A proline stands in a glycine-rich loop, just ahead of an aspartate, and offers its nonpolar ring to an approaching helix. It is the landmark of this site on the potassium channel tetramerisation-type BTB domain-containing protein of Strongyloidea. All structures and binding outcomes described here come from computation rather than experiment.

Target sequence: MSHAERRNFEILDEVWRSGGSECFQIIPPGGIGPDGEPMFLRLNIGGQQYMLLVDALLRAEPSGFLAKFVQLTHTARLKVADAYLPAEGSYFFQRSPLAFDAIFQYYATGVIHRPSEVCPAAFLSELDFWLISYQHVGSCCADIVPQKREEEKKKKRWTIQRLTS

Starting 63-residue minibinder: MLEKAKWLFEQIEEKISGLFTEEDKKEFKELRRELEKADESNAQEIYKKLFDFQESVQERAMQ

Predicted starting complex, target first:
Amino acid sequence: MSHAERRNFEILDEVWRSGGSECFQIIPPGGIGPDGEPMFLRLNIGGQQYMLLVDALLRAEPSGFLAKFVQLTHTARLKVADAYLPAEGSYFFQRSPLAFDAIFQYYATGVIHRPSEVCPAAFLSELDFWLISYQHVGSCCADIVPQKREEEKKKKRWTIQRLTS
Amino acid sequence: MLEKAKWLFEQIEEKISGLFTEEDKKEFKELRRELEKADESNAQEIYKKLFDFQESVQERAMQ
């Protein structure tokens, strides 16, 4: 992961681990706002505007980056996002909108499809950034999911066990 | 709607009451009384008041 990718995640993780109650918005069940309307999260990803239902973020990927991000108060979100765009009312992240289109579709459909313009390694890196599980990658795209990582983990465990025994 | 307002009141008390000023404590007691008298005809209004109350408390605490 790039240094910038670790920065957003590290700040989010720090807020979640050690932030006080002033950092966490209470989100009612179903994501219903003060006027009885659905709550939305407004994002700008690399210049492209998105508007996501808060309820969908929390249901589809509860451990995901955006599910954790949306539970922060505005002031706490400012620490995590790359910028805030007041005219749009949106939080800016300098990430790929091509990859994020697929992630936006995932929140709507429940299935991840890799866009042809984004190579497998780059797309998986974006899923990692957004903390999205690979298990929802559609069968048509399933060959991008790395089995190699599991093999490397097994090899490392076996090596460590041999050295320590 | 009334159930959502009651839920929100309980969450505010549990999670952010440690941030309350003396004015916040007074306002929260008033909201409790309004909620106890509420029915579905005014539940949405009380829900909005609770939502706005939590935002005000947390915004002040972040300053």

The proline is the target's Pro34, which meets binder helix 3. Binder helix 1 lies along the target's Ile26 to Pro29, and both helices reach the target's Ser21 and Glu22. Each design mutates the current lead, the best binder so far, and is compared with it.

## Design 1: Q11W and D52N

Binder Gln11, in helix 1, rests against the target's Ile26, while Asp52, in helix 3, has no lasting contact. Together the mutations are predicted to be strongly deleterious. No reliable binding mode emerges. Tryptophan may crowd Ile26, but the two effects cannot be separated.

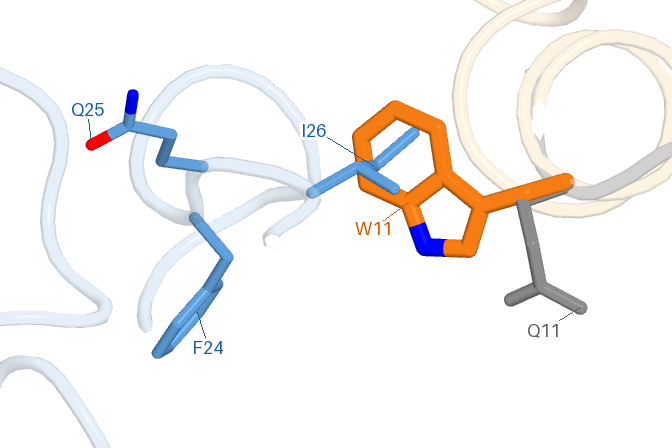
Q11W laid onto the earlier design's pose, with the old side chain gray, the new one orange and target Phe24, Gln25 and Ile26 blue. Here and below, any dashes link polar atoms that lie close in one sampled model; some don't hold up in repeat predictions, and the text doesn't count them.

## Design 2: K48V and Q58K

In binder helix 3, Lys48 lies against target Pro34 and forms a salt bridge with Asp35. Binder Gln58 hydrogen-bonds to the target backbone at Ser21 and Phe24 and touches Glu22 and Thr73. The pair is expected to hurt badly, leaving the binder's placement uncertain. Valine cannot form the salt bridge, and lysine may fit poorly in glutamine's place; either could be responsible.

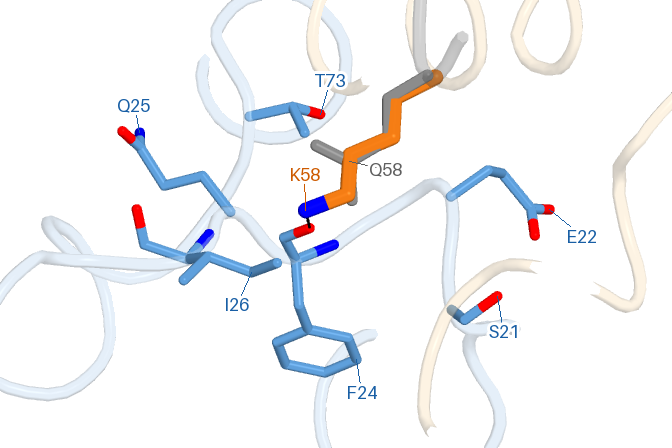
Q58K among target Ser21, Glu22, Phe24, Gln25, Ile26 and Thr73.

## Design 3: F51Y

Binder Phe51, in helix 3, nestles against target Pro28, Pro34 and Met39. Tyrosine is predicted to destabilize the complex severely, and no dependable arrangement is found. The only addition is a hydroxyl, which suggests that this nonpolar niche lacks room or a hydrogen-bonding partner for it.

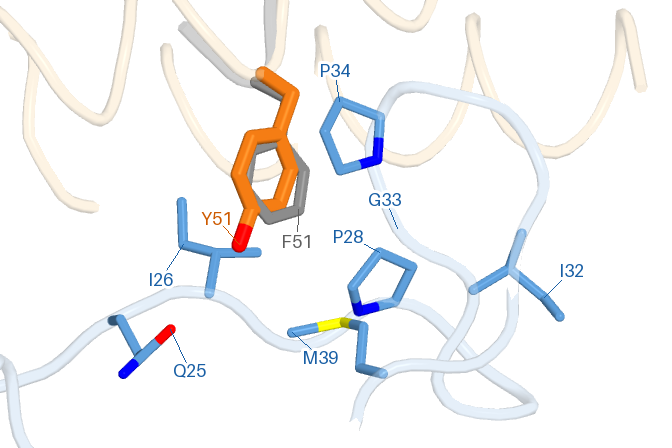
F51Y with target Pro28, Pro34, Met39 and neighboring residues.

## Design 4: Y47V

Binder Tyr47, one turn earlier, covers target Pro28 and Pro34 and hydrogen-bonds to the Ile32 backbone. The mutation is predicted to be neutral and is not kept. Valine only grazes Pro34, and binder Phe51 loses Met39. However, binder Lys4 now meets Pro28 and bonds to the backbone of Ile32 and Gly33, perhaps standing in for the tyrosine.

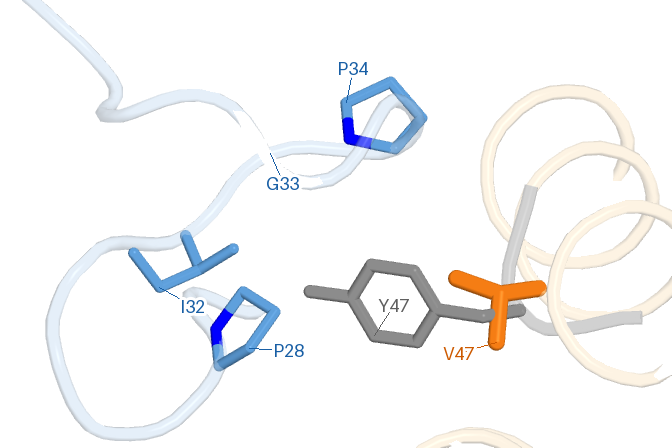
Y47V beside target Pro28, Ile32, Gly33 and Pro34.

## Design 5: F51L

Here leucine replaces the binder ring that lies among target Pro28, Pro34 and Met39. A large loss in binding is predicted. Leu51 touches Gly33 and Pro34 but neither Pro28 nor Met39, and distant contacts with target Ser21 and Glu22 lapse. Hydrophobicity alone seems insufficient: the niche apparently needs the size and flat shape of phenylalanine.

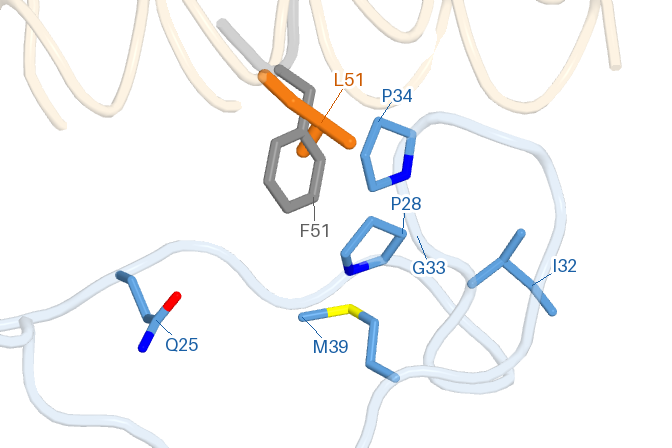
F51L with target Pro28, Gly33, Pro34, Met39 and their neighbors.

## Design 6: Q54I

Binder Gln54, in helix 3, leans on target Ile26. Isoleucine is expected to make little difference, so the current lead stands. It hardly reaches Ile26, and contacts elsewhere with target Ser21, Met39 and Thr73 drop away. The added hydrophobicity probably finds too little surface to bury.

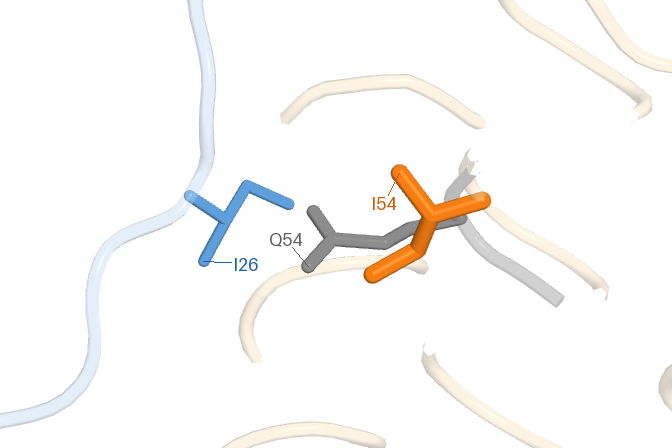
Q54I next to target Ile26.

## Design 7: E55R

Binder Glu55, also in helix 3, only brushes target Gln25. This charge reversal is predicted to be deleterious. Arginine finds no stable partner, while binder Ile16 loses target Ser21 and binder Gln58 loses Glu22. The local contacts do not explain why.

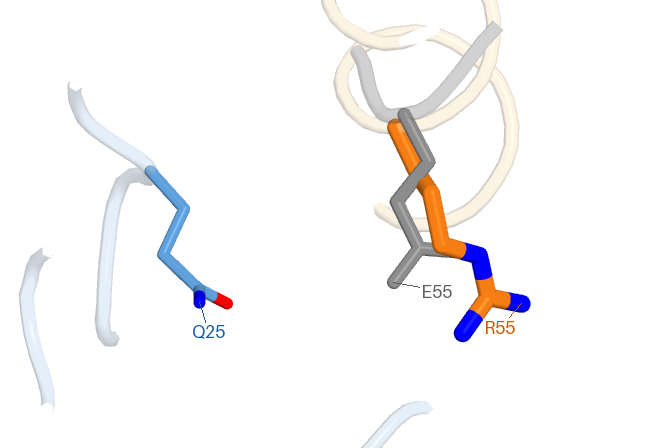
E55R near target Gln25.

## Design 8: M62K

At the end of helix 3, binder Met62 lies on target Glu22, Cys23 and Thr75. Lysine is expected to hurt greatly, and the binder no longer settles into a trustworthy position. Although Glu22 might seem to invite a positive charge, a long charged side chain may be costly to bury here, with target Lys79 also nearby.

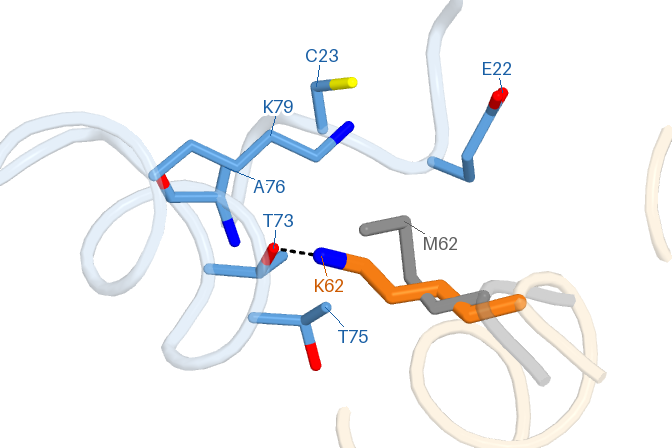
M62K with target Glu22, Cys23, Thr73, Thr75, Ala76 and Lys79.

## Design 9: I16S

Binder Ile16, in helix 1, contacts target Ser21. The mutation is predicted to destabilize the complex. Serine makes only glancing contact with target Ile26, and binder Gln58 loses Thr73. A small polar residue, less suited to a helix, may give this end of the interface less support.

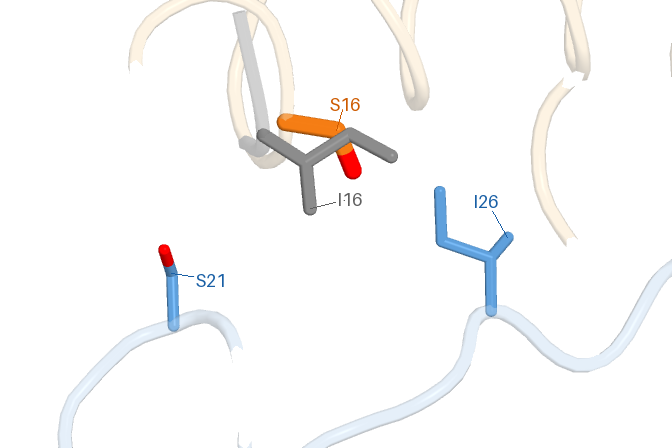
I16S with target Ser21 and Ile26.

## Design 10: D52Y

Binder Asp52 sits beside Phe51 in helix 3 without engaging the target. Tyrosine is predicted to be beneficial, and this design becomes the current lead. Tyr52 settles on target Pro34, while binder Phe51 trades Pro28 for Gly33. Aromatic rings pair well with proline, which probably explains the gain; removing a negative charge near target Asp35 may also contribute.

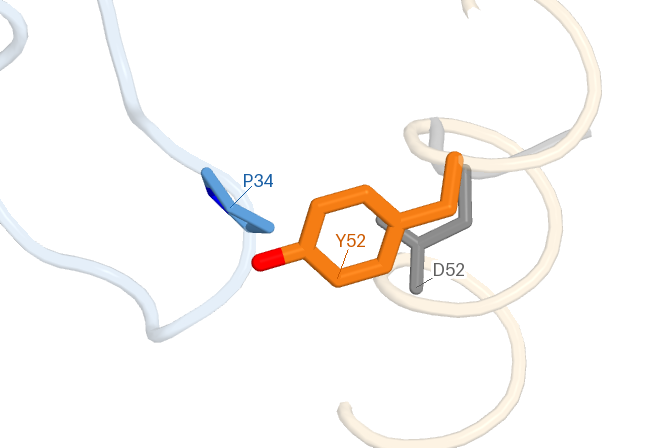
D52Y beside target Pro34.

## Design 11: K15F

In the current lead, binder Lys15 of helix 1 touches target Ile26 and hydrogen-bonds through its own backbone to Ser21. Phenylalanine is expected to hurt. The backbone bond survives, but the ring misses Ile26, which binder Ile16 now touches. Lysine's flexible stem may follow this surface better than a rigid ring.

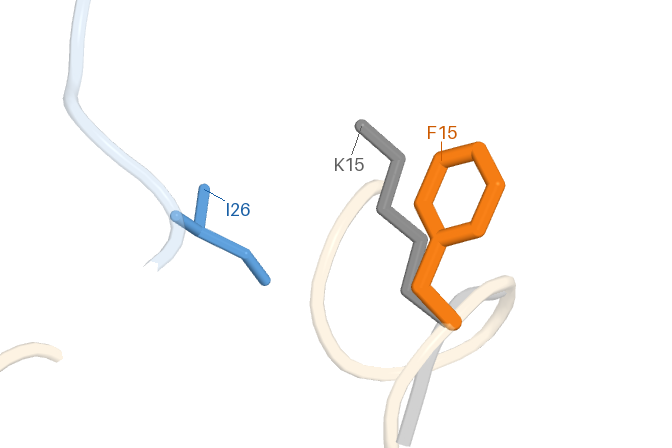
K15F near target Ile26.

## Design 12: K4N and M62A

Binder Lys4, early in helix 1, now rests on target Ile32, and Met62 still covers Glu22, Cys23 and Thr75. The pair is predicted to stabilize the complex, and both mutations are carried forward. Asn4 scarcely meets Ile32, Ala62 keeps only Thr75, and binder Ala61 loses Glu22. Shorter side chains may ease the fit at the edges, but the contacts show no clear cause, and neither mutation can be credited alone.

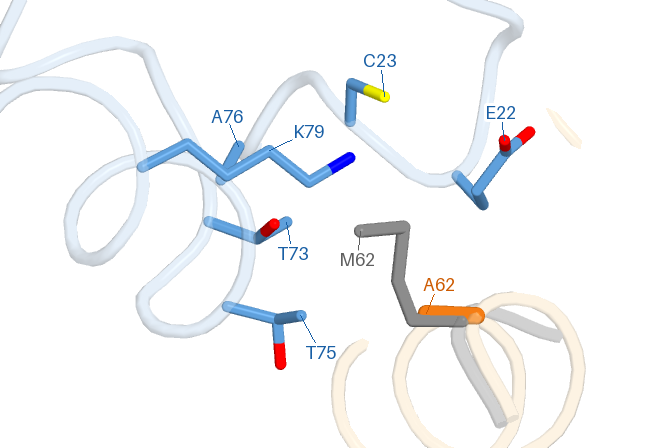
M62A with target Glu22, Cys23, Thr75 and surrounding residues.

## Design 13: F51Y and A62E

Binder Phe51 now contacts target Pro34 and Met39, and Ala62 touches Thr75. The combination is predicted to be highly deleterious, with no credible bound arrangement. F51Y could account for this, given its effect in design 3. Glutamate near target Glu22 may add repulsion, but its share is unknown.

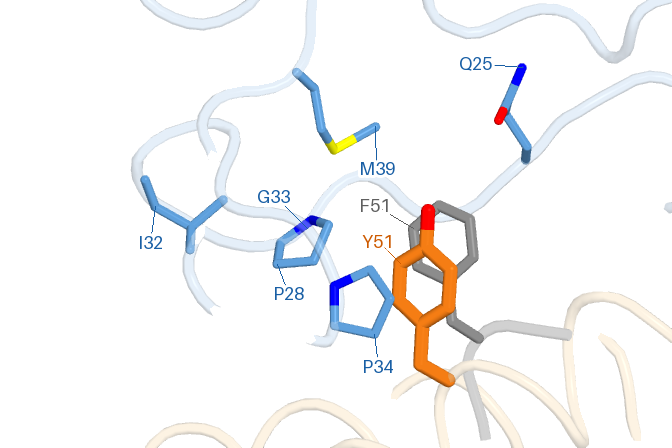
F51Y amid target Pro28, Pro34, Met39 and adjacent residues.

## Design 14: L8Y

Binder Leu8, in helix 1, sits against target Ile26. Tyrosine is predicted to destabilize the complex markedly. It touches Ile26 and Pro28 and bonds to the Ile26 backbone, and binder Asn4 and Phe51 gain proline contacts. Yet binder Gln54 loses its own bond to that backbone, Trp7 loses target Ile27, and Gln58 loses Glu22. The larger ring seems to make its contacts by displacing its neighbors.

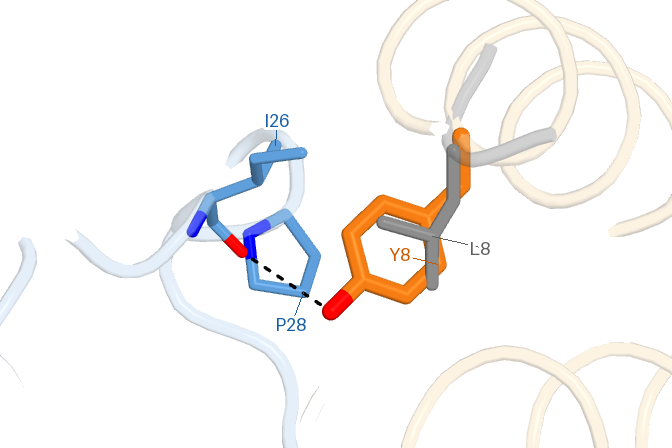
L8Y against target Ile26 and Pro28.

## Design 15: Q58L

Binder Gln58 bonds to the target backbone at Ser21 and Phe24 and lies against Glu22 and Thr73. Leucine is predicted to be neutral and is not retained. It gives up the hydrogen bonds but fits against Glu22, Gln25 and Thr73. Meanwhile, binder Phe51 regains target Pro28 and binder Gln44 loses Asp35. Nonpolar packing apparently offsets the lost bonds.

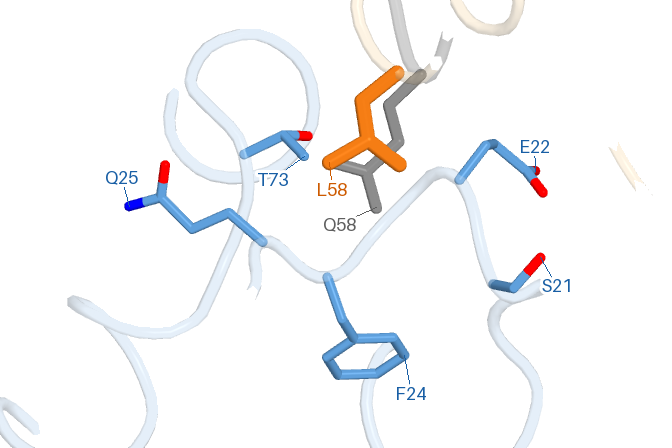
Q58L among target Ser21, Glu22, Phe24, Gln25 and Thr73.

## Design 16: N42T

Binder Asn42 lies in the loop before helix 3, clear of the target. Threonine is expected to leave binding essentially unchanged, and the current lead stays. It makes no lasting contact either, as one might anticipate for a modest exchange away from the interface.

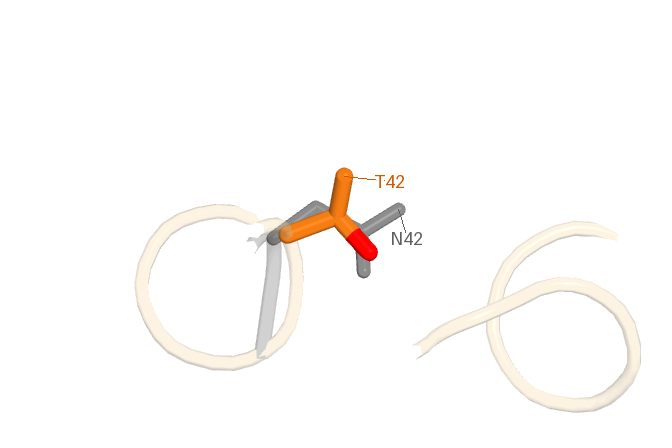
N42T, with no target residue close enough to be drawn.

## Design 17: W7I and F51L

Binder Trp7, in helix 1, spans target Ile26, Ile27, Pro28 and Pro29, while Phe51 meets Pro34 and Met39. Replacing both rings is expected to hurt severely, and the model cannot place the binder with assurance. Isoleucine probably covers less of the loop than tryptophan, but F51L was already damaging in design 5, so the cost of W7I is unresolved.

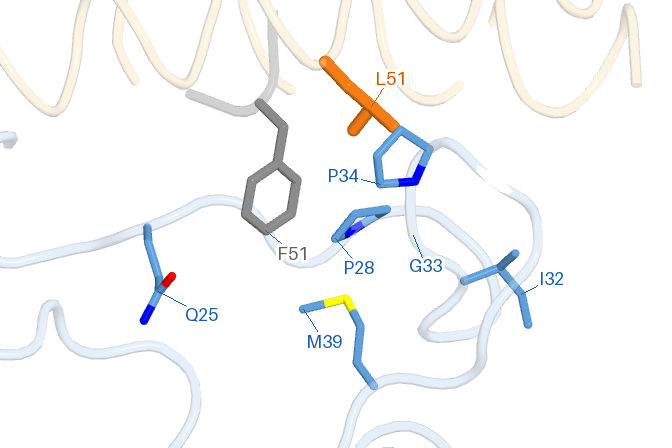
F51L surrounded by target Pro28, Pro34, Met39 and nearby residues.

## Design 18: Q54T

In the current lead, binder Gln54 hydrogen-bonds to the backbone of target Ile26. Threonine is expected to help, and the mutation is kept. Thr54 gives up the bond and only skims Ile26, so the contacts do not explain the gain. Isoleucine was neutral in an earlier background, hinting that small size or polarity matters more than branching.

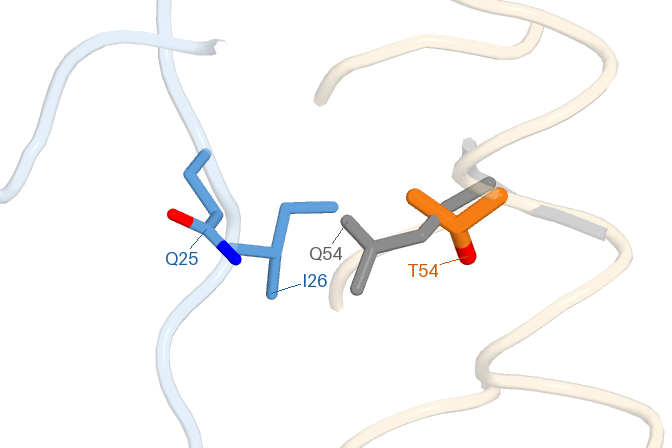
Q54T beside target Gln25 and Ile26.

## What the target favors

Design 18 is the best overall, carrying K4N, D52Y, Q54T and M62A. It is predicted to bind far better than the starting design, with a confidently modelled interface.

Final sequence: MLENAKWLFEQIEEKISGLFTEEDKKEFKELRRELEKADESNAQEIYKKLFYFTESVQERAAQ

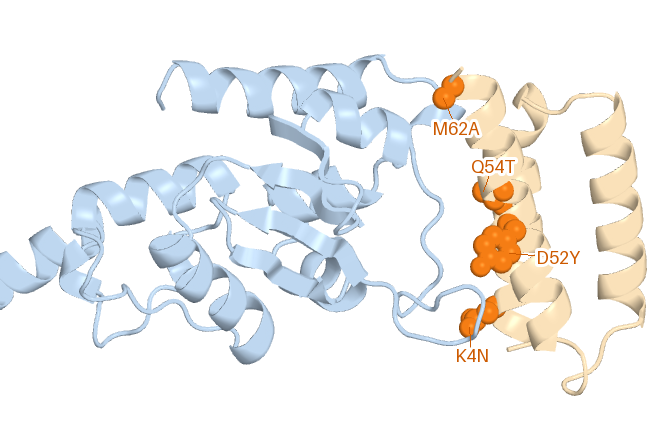
The final complex, with the target pale blue, the binder pale orange and side chains that differ from the start as orange spheres.

The predictions favor aromatic rings around the target's Pro34: phenylalanine at binder position 51, also reaching Met39, and tyrosine at 52. Binder Tyr47 joins them, although valine is tolerated there. Binder Gln44 bonds to the Pro34 backbone, and Lys48 pairs with target Asp35. Along the target's Ile26 to Pro29, the modelled interface rests on binder Trp7, Leu8 and Gln11. Of these last five residues, only Leu8 was mutated alone, so the needs of the others are less certain.

Toward the target's Ser21, Glu22 and Thr75, the predictions favor keeping binder Lys15 and Ile16, with glutamine or leucine at 58. A small threonine suits position 54, and alanine suits 62, at least alongside Asn4. They argue against tyrosine or leucine at 51, bulky rings at 8 or 15, serine at 16, arginine at 55 and lysine at 62. A new contact appears most useful when it leaves the surrounding fit largely intact.